# Redesigning an antibody against a DUF2007 domain-containing protein

The target, a DUF2007 domain-containing protein from Actinomycetota: MVVRIAIWSLFDSKTTRDELRESLADLDAPSAWLWNEGNERFGAVSFGGNQPEAFERARELIGRDPDAYEEFDAL

The starting antibody Fv: VH: EVQLVESGGGLVQPGGSLRLSCAASGFTFNNGATTWVRQAPGKGLEWVSVIYGVGSTNYADSVKGRFTISRHNSKNTLFLQMNSLRAEDTAVYYCARNNYPPYSVVWGQGTTVTVSS VL: DIQMTQSPSSLSASVGDRVTITCRASQSVKLFLNWYQQKPGKAPKLLIFAAKNLATGAPSRFSGSGSGTDFTLTISSLQPEDFATYYCQQYDAKKPYTFGQGTKLEIK

Predicted structure:
Amino acid sequence: MVVRIAIWSLFDSKTTRDELRESLADLDAPSAWLWNEGNERFGAVSFGGNQPEAFERARELIGRDPDAYEEFDAL
Amino acid sequence: EVQLVESGGGLVQPGGSLRLSCAASGFTFNNGATTWVRQAPGKGLEWVSVIYGVGSTNYADSVKGRFTISRHNSKNTLFLQMNSLRAEDTAVYYCARNNYPPYSVVWGQGTTVTVSS
Amino acid sequence: DIQMTQSPSSLSASVGDRVTITCRASQSVKLFLNWYQQKPGKAPKLLIFAAKNLATGAPSRFSGSGSGTDFTLTISSLQPEDFATYYCQQYDAKKPYTFGQGTKLEIK
């Protein structure tokens, strides 16, 4: 099983964290949407192979690839 | 340099078939969504179809059941199989893809499909 | 399908004018809205993504605003190269993507 983690910084984006969450709310979500209020970061965690569309939709609203992206095999 | 090149357009009779190709070169991220968009002579843009990185697809109602989008990932080539063509399918067909970074949309030059008797 | 209606369908303006083009969706598309510029014989060029973010390579005189159903593209000081047709496009999930009918901007 593949675990995927993607993190974006929103520091220079005109799209806020709350706007992203609201716009992505009715997608088949990843396993979790992540946010850190103090650091203006937005992220996603997915388990298995069915989350690439949600990550792609987030990229489209943010306008770039994640600052950090990792894939793991679950032990 | 990132480029998309469409091919396969031509003249075809109503009810006929064509397959369009879109070859990508210079891409850094090959698994994103890729689309077909068409523009009839003197008209606006019309979205036709999308294929996402995982292979899921969607179609405009006007082409659903007649057109099939597909992708050969190892050759970085997108296809649009067009069956049961009608006069209203006459257009320039573009392929397009998001480019990151920096964010932009890469468009091909277009390929012309003419459906007439 | 989500209908996208642009206003006006065409307009004439002079170099240096402030120009505003609107786009209305028949139902909410949240922030999933792009603005494109197209010149005759050329492929479209992305100007604004996610309603209000400037695309790479787009001039800073372009700006976008709105969310949900009502969106605006603004050109703060029109330049000679801005005479073109402008399209909004929604790309909300699970529905066919749709373009507005276009707004043709001509020199006065």

The site includes target helix residues E19, S23, E53, E56, R57 and R59 through I62, with loop residues such as K14, D26 and G63 through D65. Numbering is sequential along each chain, and antibody residues are marked heavy-chain or light-chain. All structures and effects here are computed predictions, not measurements.

## Light-chain F49Y

Light-chain F49, in the framework, rests against target I62 and G63. Is F49Y neutral for predicted binding?

Yes, and the starting design remains the running best. Tyrosine keeps both contacts and hydrogen-bonds to the I62 backbone, without evident benefit.

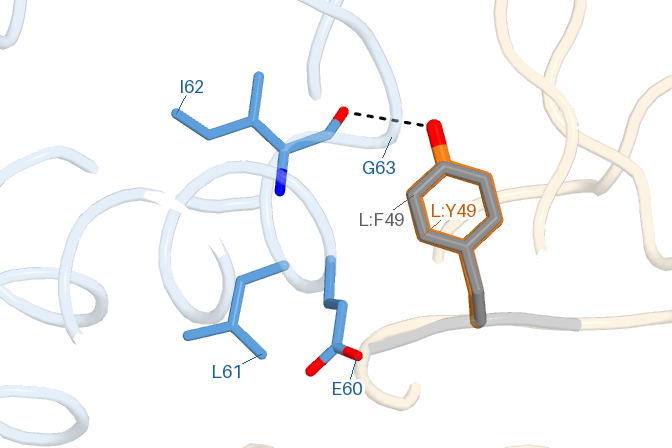
Light-chain F49Y, with the old side chain gray, the new one orange, and target E60 through G63 blue. Each close-up shows one of several predicted models, with close polar atoms joined by dashes; the text counts only contacts that most of the models share.

## Light-chain K94Q

Light-chain K94, in CDR-L3, grazes target D26. What happens to modelled binding with K94Q?

It probably stays level, so lysine stays. Glutamine contacts D26 and hydrogen-bonds to its backbone, perhaps only making up for the lost charge attraction.

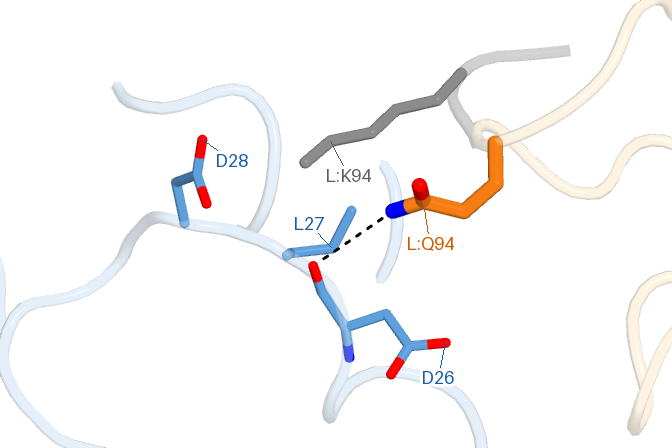
Light-chain K94Q beside target D26, L27 and D28.

## Heavy-chain G53I

Heavy-chain G53, in CDR-H2, hardly reaches target E56. Does the G53I candidate gain or lose predicted affinity?

Neither, and glycine is retained. Isoleucine lies against E56 and offers it a backbone hydrogen bond, but a greasy side chain may gain little beside a carboxylate.

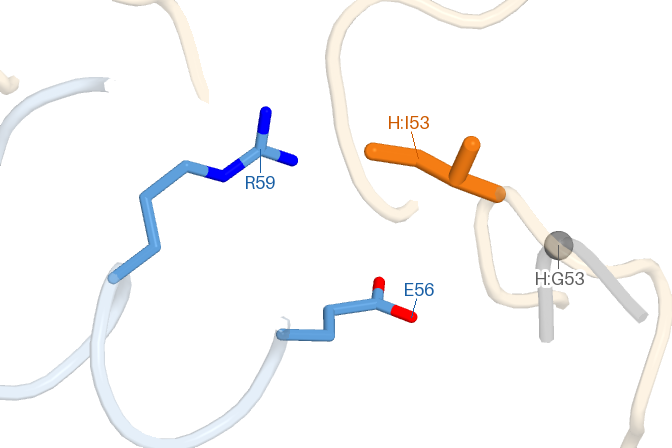
Heavy-chain G53I beside target E56 and R59.

## Light-chain L31F

Light-chain L31, in CDR-L1, touches target E19. True or false: L31F would boost predicted affinity?

False; it stays about level, and leucine remains. Phenylalanine keeps the contact and adds a backbone hydrogen bond to target S23, yet extra bulk seems to offer nothing.

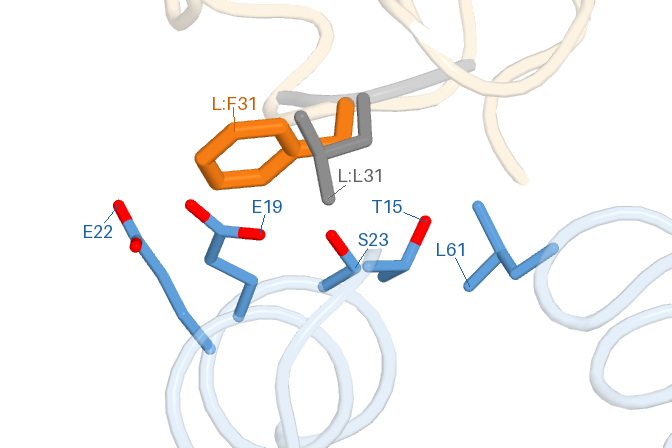
Light-chain L31F near target E19, S23 and L61.

## Light-chain F49W

Light-chain F49 lies against target I62 and G63. Is F49W neutral as far as computed binding goes?

No, it is detrimental and is discarded. This candidate cannot be placed reliably, so contacts offer no explanation. The double ring may simply be too large.

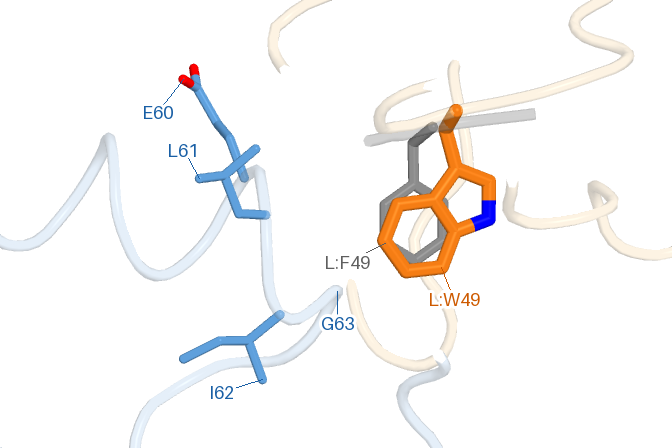
Light-chain F49W with target E60 through G63.

## Heavy-chain Y52F

Heavy-chain Y52, in CDR-H2, contacts target E53. What happens to predicted binding with Y52F?

It probably improves, making this candidate the running best. The ring now meets target E56, while heavy-chain V54 loses target P52. Removing the hydroxyl may let the ring settle without burying a polar group.

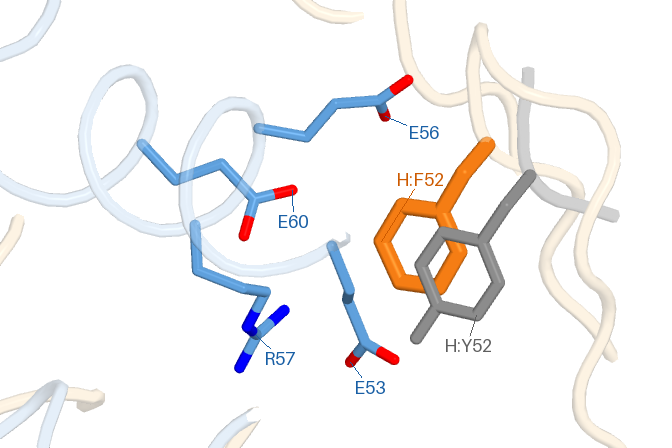
Heavy-chain Y52F among target E53, E56, R57 and E60.

## Light-chain F49L

The light-chain F49 ring covers target I62 and G63. Does F49L raise or lower expected affinity?

It lowers it, so phenylalanine stays. Leucine touches target E60 instead. Heavy-chain Y100 loses target G63, R64 and D65, although heavy-chain Y103 picks up R64. The flat ring may help seat this whole stretch.

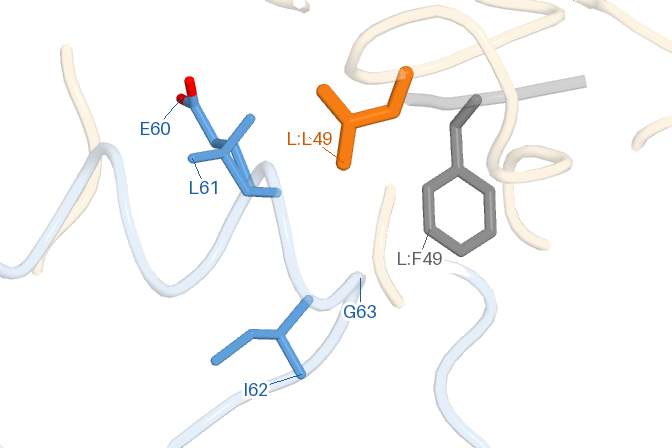
Light-chain F49L with target E60 through G63.

## Heavy-chain N58R and Y103L

Heavy-chain N58, in CDR-H2, has no consistent target partner, while heavy-chain Y103, in CDR-H3, touches target G63. True or false: N58R with Y103L would boost predicted affinity?

True, and both join the running best. Leucine keeps the G63 contact. Arginine forms a salt bridge with target E53, despite lying near the positive target R57. Heavy-chain F52 and S56 also engage E53, while light-chain Y97 loses its hydrogen bond to R57. The network around E53 may explain the gain, but neither change is tested alone.

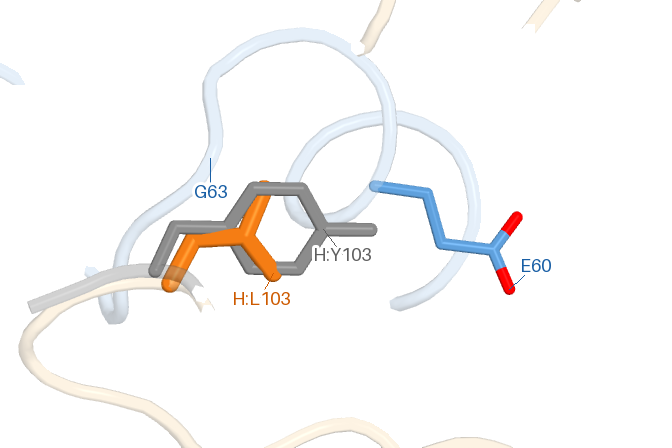
Heavy-chain Y103L beside target E60 and G63.

## Light-chain F49I

Light-chain F49 now contacts target L61, I62 and G63. Is F49I neutral for modelled binding?

No, it is harmful and is dropped. Like leucine, isoleucine meets target E60 instead, and heavy-chain G53 and V54 lose backbone hydrogen bonds to target E56. Hydrophobicity alone apparently cannot replace a six-membered ring.

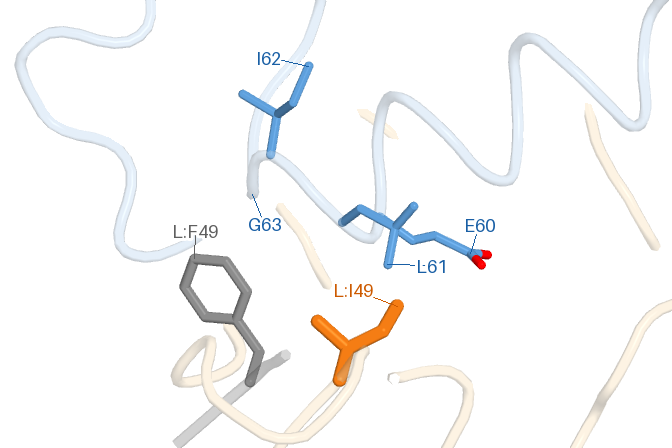
Light-chain F49I with target E60 through G63.

## Light-chain L31I

Light-chain L31 leans on target E19. What happens to computed binding with L31I?

It probably improves, and the change is carried forward. Isoleucine keeps E19, reaches target L61 and makes a backbone hydrogen bond to target S23. Phenylalanine makes that bond without benefit, so the hydrophobic L61 contact is the likelier cause.

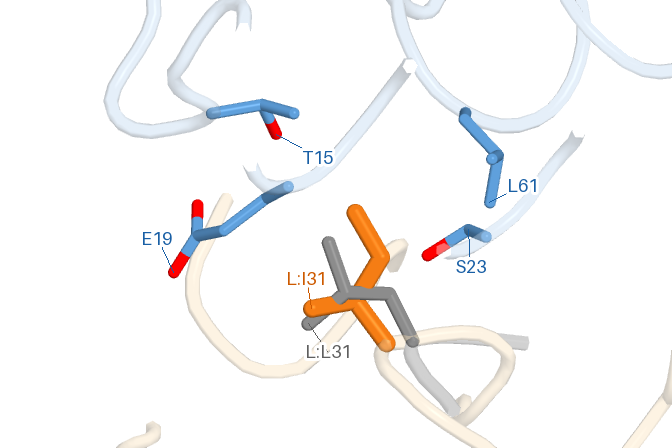
Light-chain L31I among target T15, E19, S23 and L61.

## Heavy-chain Y100K

Heavy-chain Y100, in CDR-H3, spans target R59, G63 and R64. Does the Y100K candidate gain or lose predicted affinity?

It loses, so tyrosine stays. Lysine forms a salt bridge with target D65 but gives up the ring's contacts and sits near R59. Lost packing and charge repulsion plausibly outweigh the bridge.

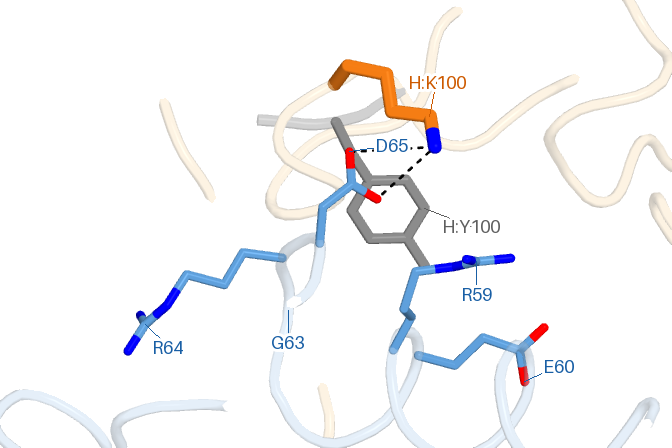
Heavy-chain Y100K near target R59, G63, R64 and D65.

## Heavy-chain Y100D and light-chain I31T

Heavy-chain Y100 meets target R59, G63 and R64, and light-chain I31 meets target E19, S23 and L61. True or false: Y100D with I31T would boost expected affinity?

False; it falls sharply, and both are rejected. No dependable bound structure emerges to explain why. Both changes remove nonpolar surface, but their effects cannot be separated.

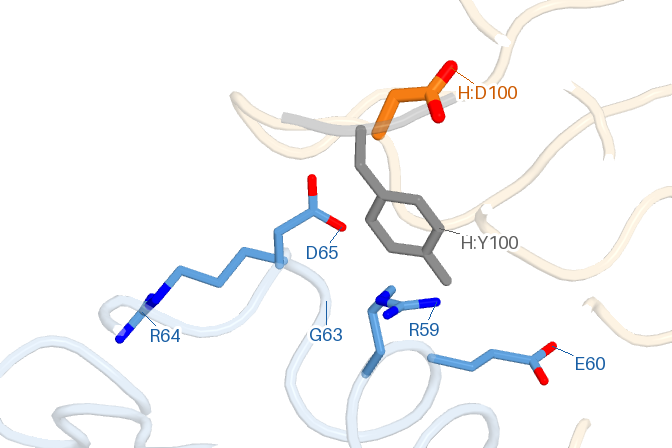
Heavy-chain Y100D with target R59, G63, R64 and D65.

## Light-chain K30R and Y97Q

Light-chain K30, in CDR-L1, touches target S23 and forms a salt bridge with target D26. Light-chain Y97, in CDR-L3, only brushes target R57. Is K30R with Y97Q neutral for predicted binding?

No, the pair is detrimental and is set aside. Arginine keeps lysine's contacts and hydrogen-bonds to the S23 backbone, while glutamine still just skims R57. Light-chain I31 and D92 lose backbone hydrogen bonds to S23 and R57 respectively, suggesting that one or both changes unsettle the loops.

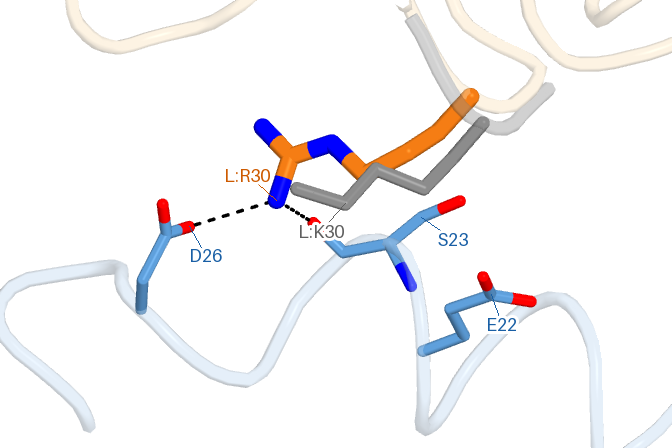
Light-chain K30R beside target E22, S23 and D26.

## Heavy-chain G32R and Y100M

Heavy-chain G32, in CDR-H1, scarcely meets target E56 and R59, while heavy-chain Y100 covers target R59, G63 and R64. What happens to modelled binding with G32R and Y100M?

It probably deteriorates, so neither is kept. Methionine preserves tyrosine's contacts, and arginine pairs with target D65 but approaches the like-charged R59. Light-chain D92 and A93 lose backbone hydrogen bonds to target R57. Repulsion, loss of the ring, or both could be responsible.

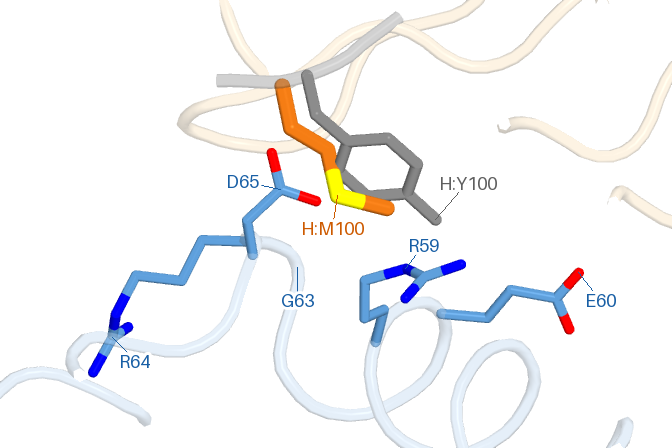
Heavy-chain Y100M near target R59, G63 and R64.

## Light-chain Y91N

Light-chain Y91, in CDR-L3, touches target L61 and makes a backbone hydrogen bond to target R57. Does the Y91N candidate gain or lose predicted affinity?

It gains and becomes the running best. Asparagine gives up L61 but keeps the backbone bond, and light-chain Y97 regains its hydrogen bond to R57. A smaller side chain may let the loop fit more closely around that arginine.

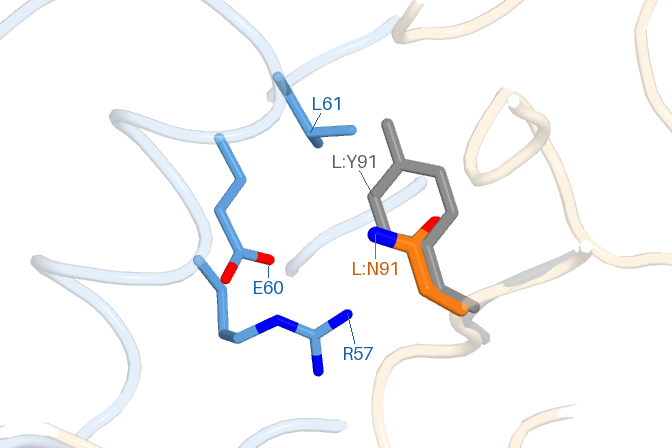
Light-chain Y91N beside target R57, E60 and L61.

## The resulting design

The best design overall carries heavy-chain Y52F, N58R and Y103L with light-chain L31I and Y91N. Its interface is confidently modelled, and it is predicted to bind far better than the start.

Its sequence: VH: EVQLVESGGGLVQPGGSLRLSCAASGFTFNNGATTWVRQAPGKGLEWVSVIFGVGSTRYADSVKGRFTISRHNSKNTLFLQMNSLRAEDTAVYYCARNNYPPLSVVWGQGTTVTVSS VL: DIQMTQSPSSLSASVGDRVTITCRASQSVKIFLNWYQQKPGKAPKLLIFAAKNLATGAPSRFSGSGSGTDFTLTISSLQPEDFATYYCQQNDAKKPYTFGQGTKLEIK

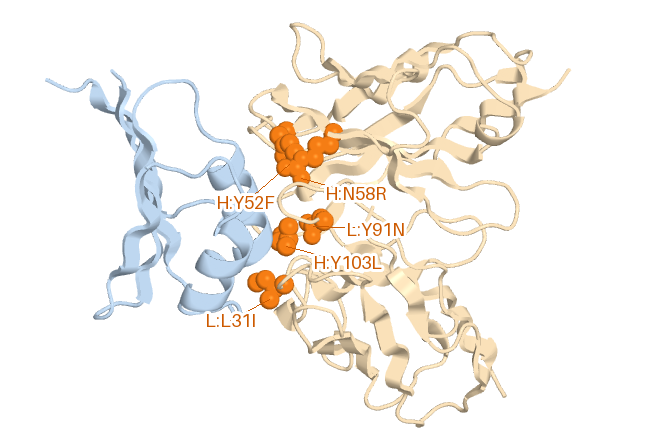
The whole final complex, with the target pale blue, the antibody pale orange, and changed side chains as orange spheres.

## What this target wants

Along target R59 through R64, the predictions favor six-membered aromatic rings: phenylalanine or tyrosine at light-chain 49 and tyrosine at heavy-chain 100. Around target L61, they favor hydrophobic contact from light-chain I31, alongside light-chain F32 and A50.

Near target E53, they favor phenylalanine at heavy-chain 52 and arginine at heavy-chain 58, the latter tested only with heavy-chain L103. Target R57 takes hydrogen bonds from the CDR-L3 backbone and light-chain Y97, with asparagine preferred over tyrosine at light-chain 91. Light-chain K30 and K52 retain salt bridges to target D26 and E19 respectively.

The predictions disfavor tryptophan, leucine or isoleucine at light-chain 49, and every candidate that places a new positive charge near target R59. An added hydrogen bond or salt bridge is not enough to expect a gain, especially when it costs existing contacts.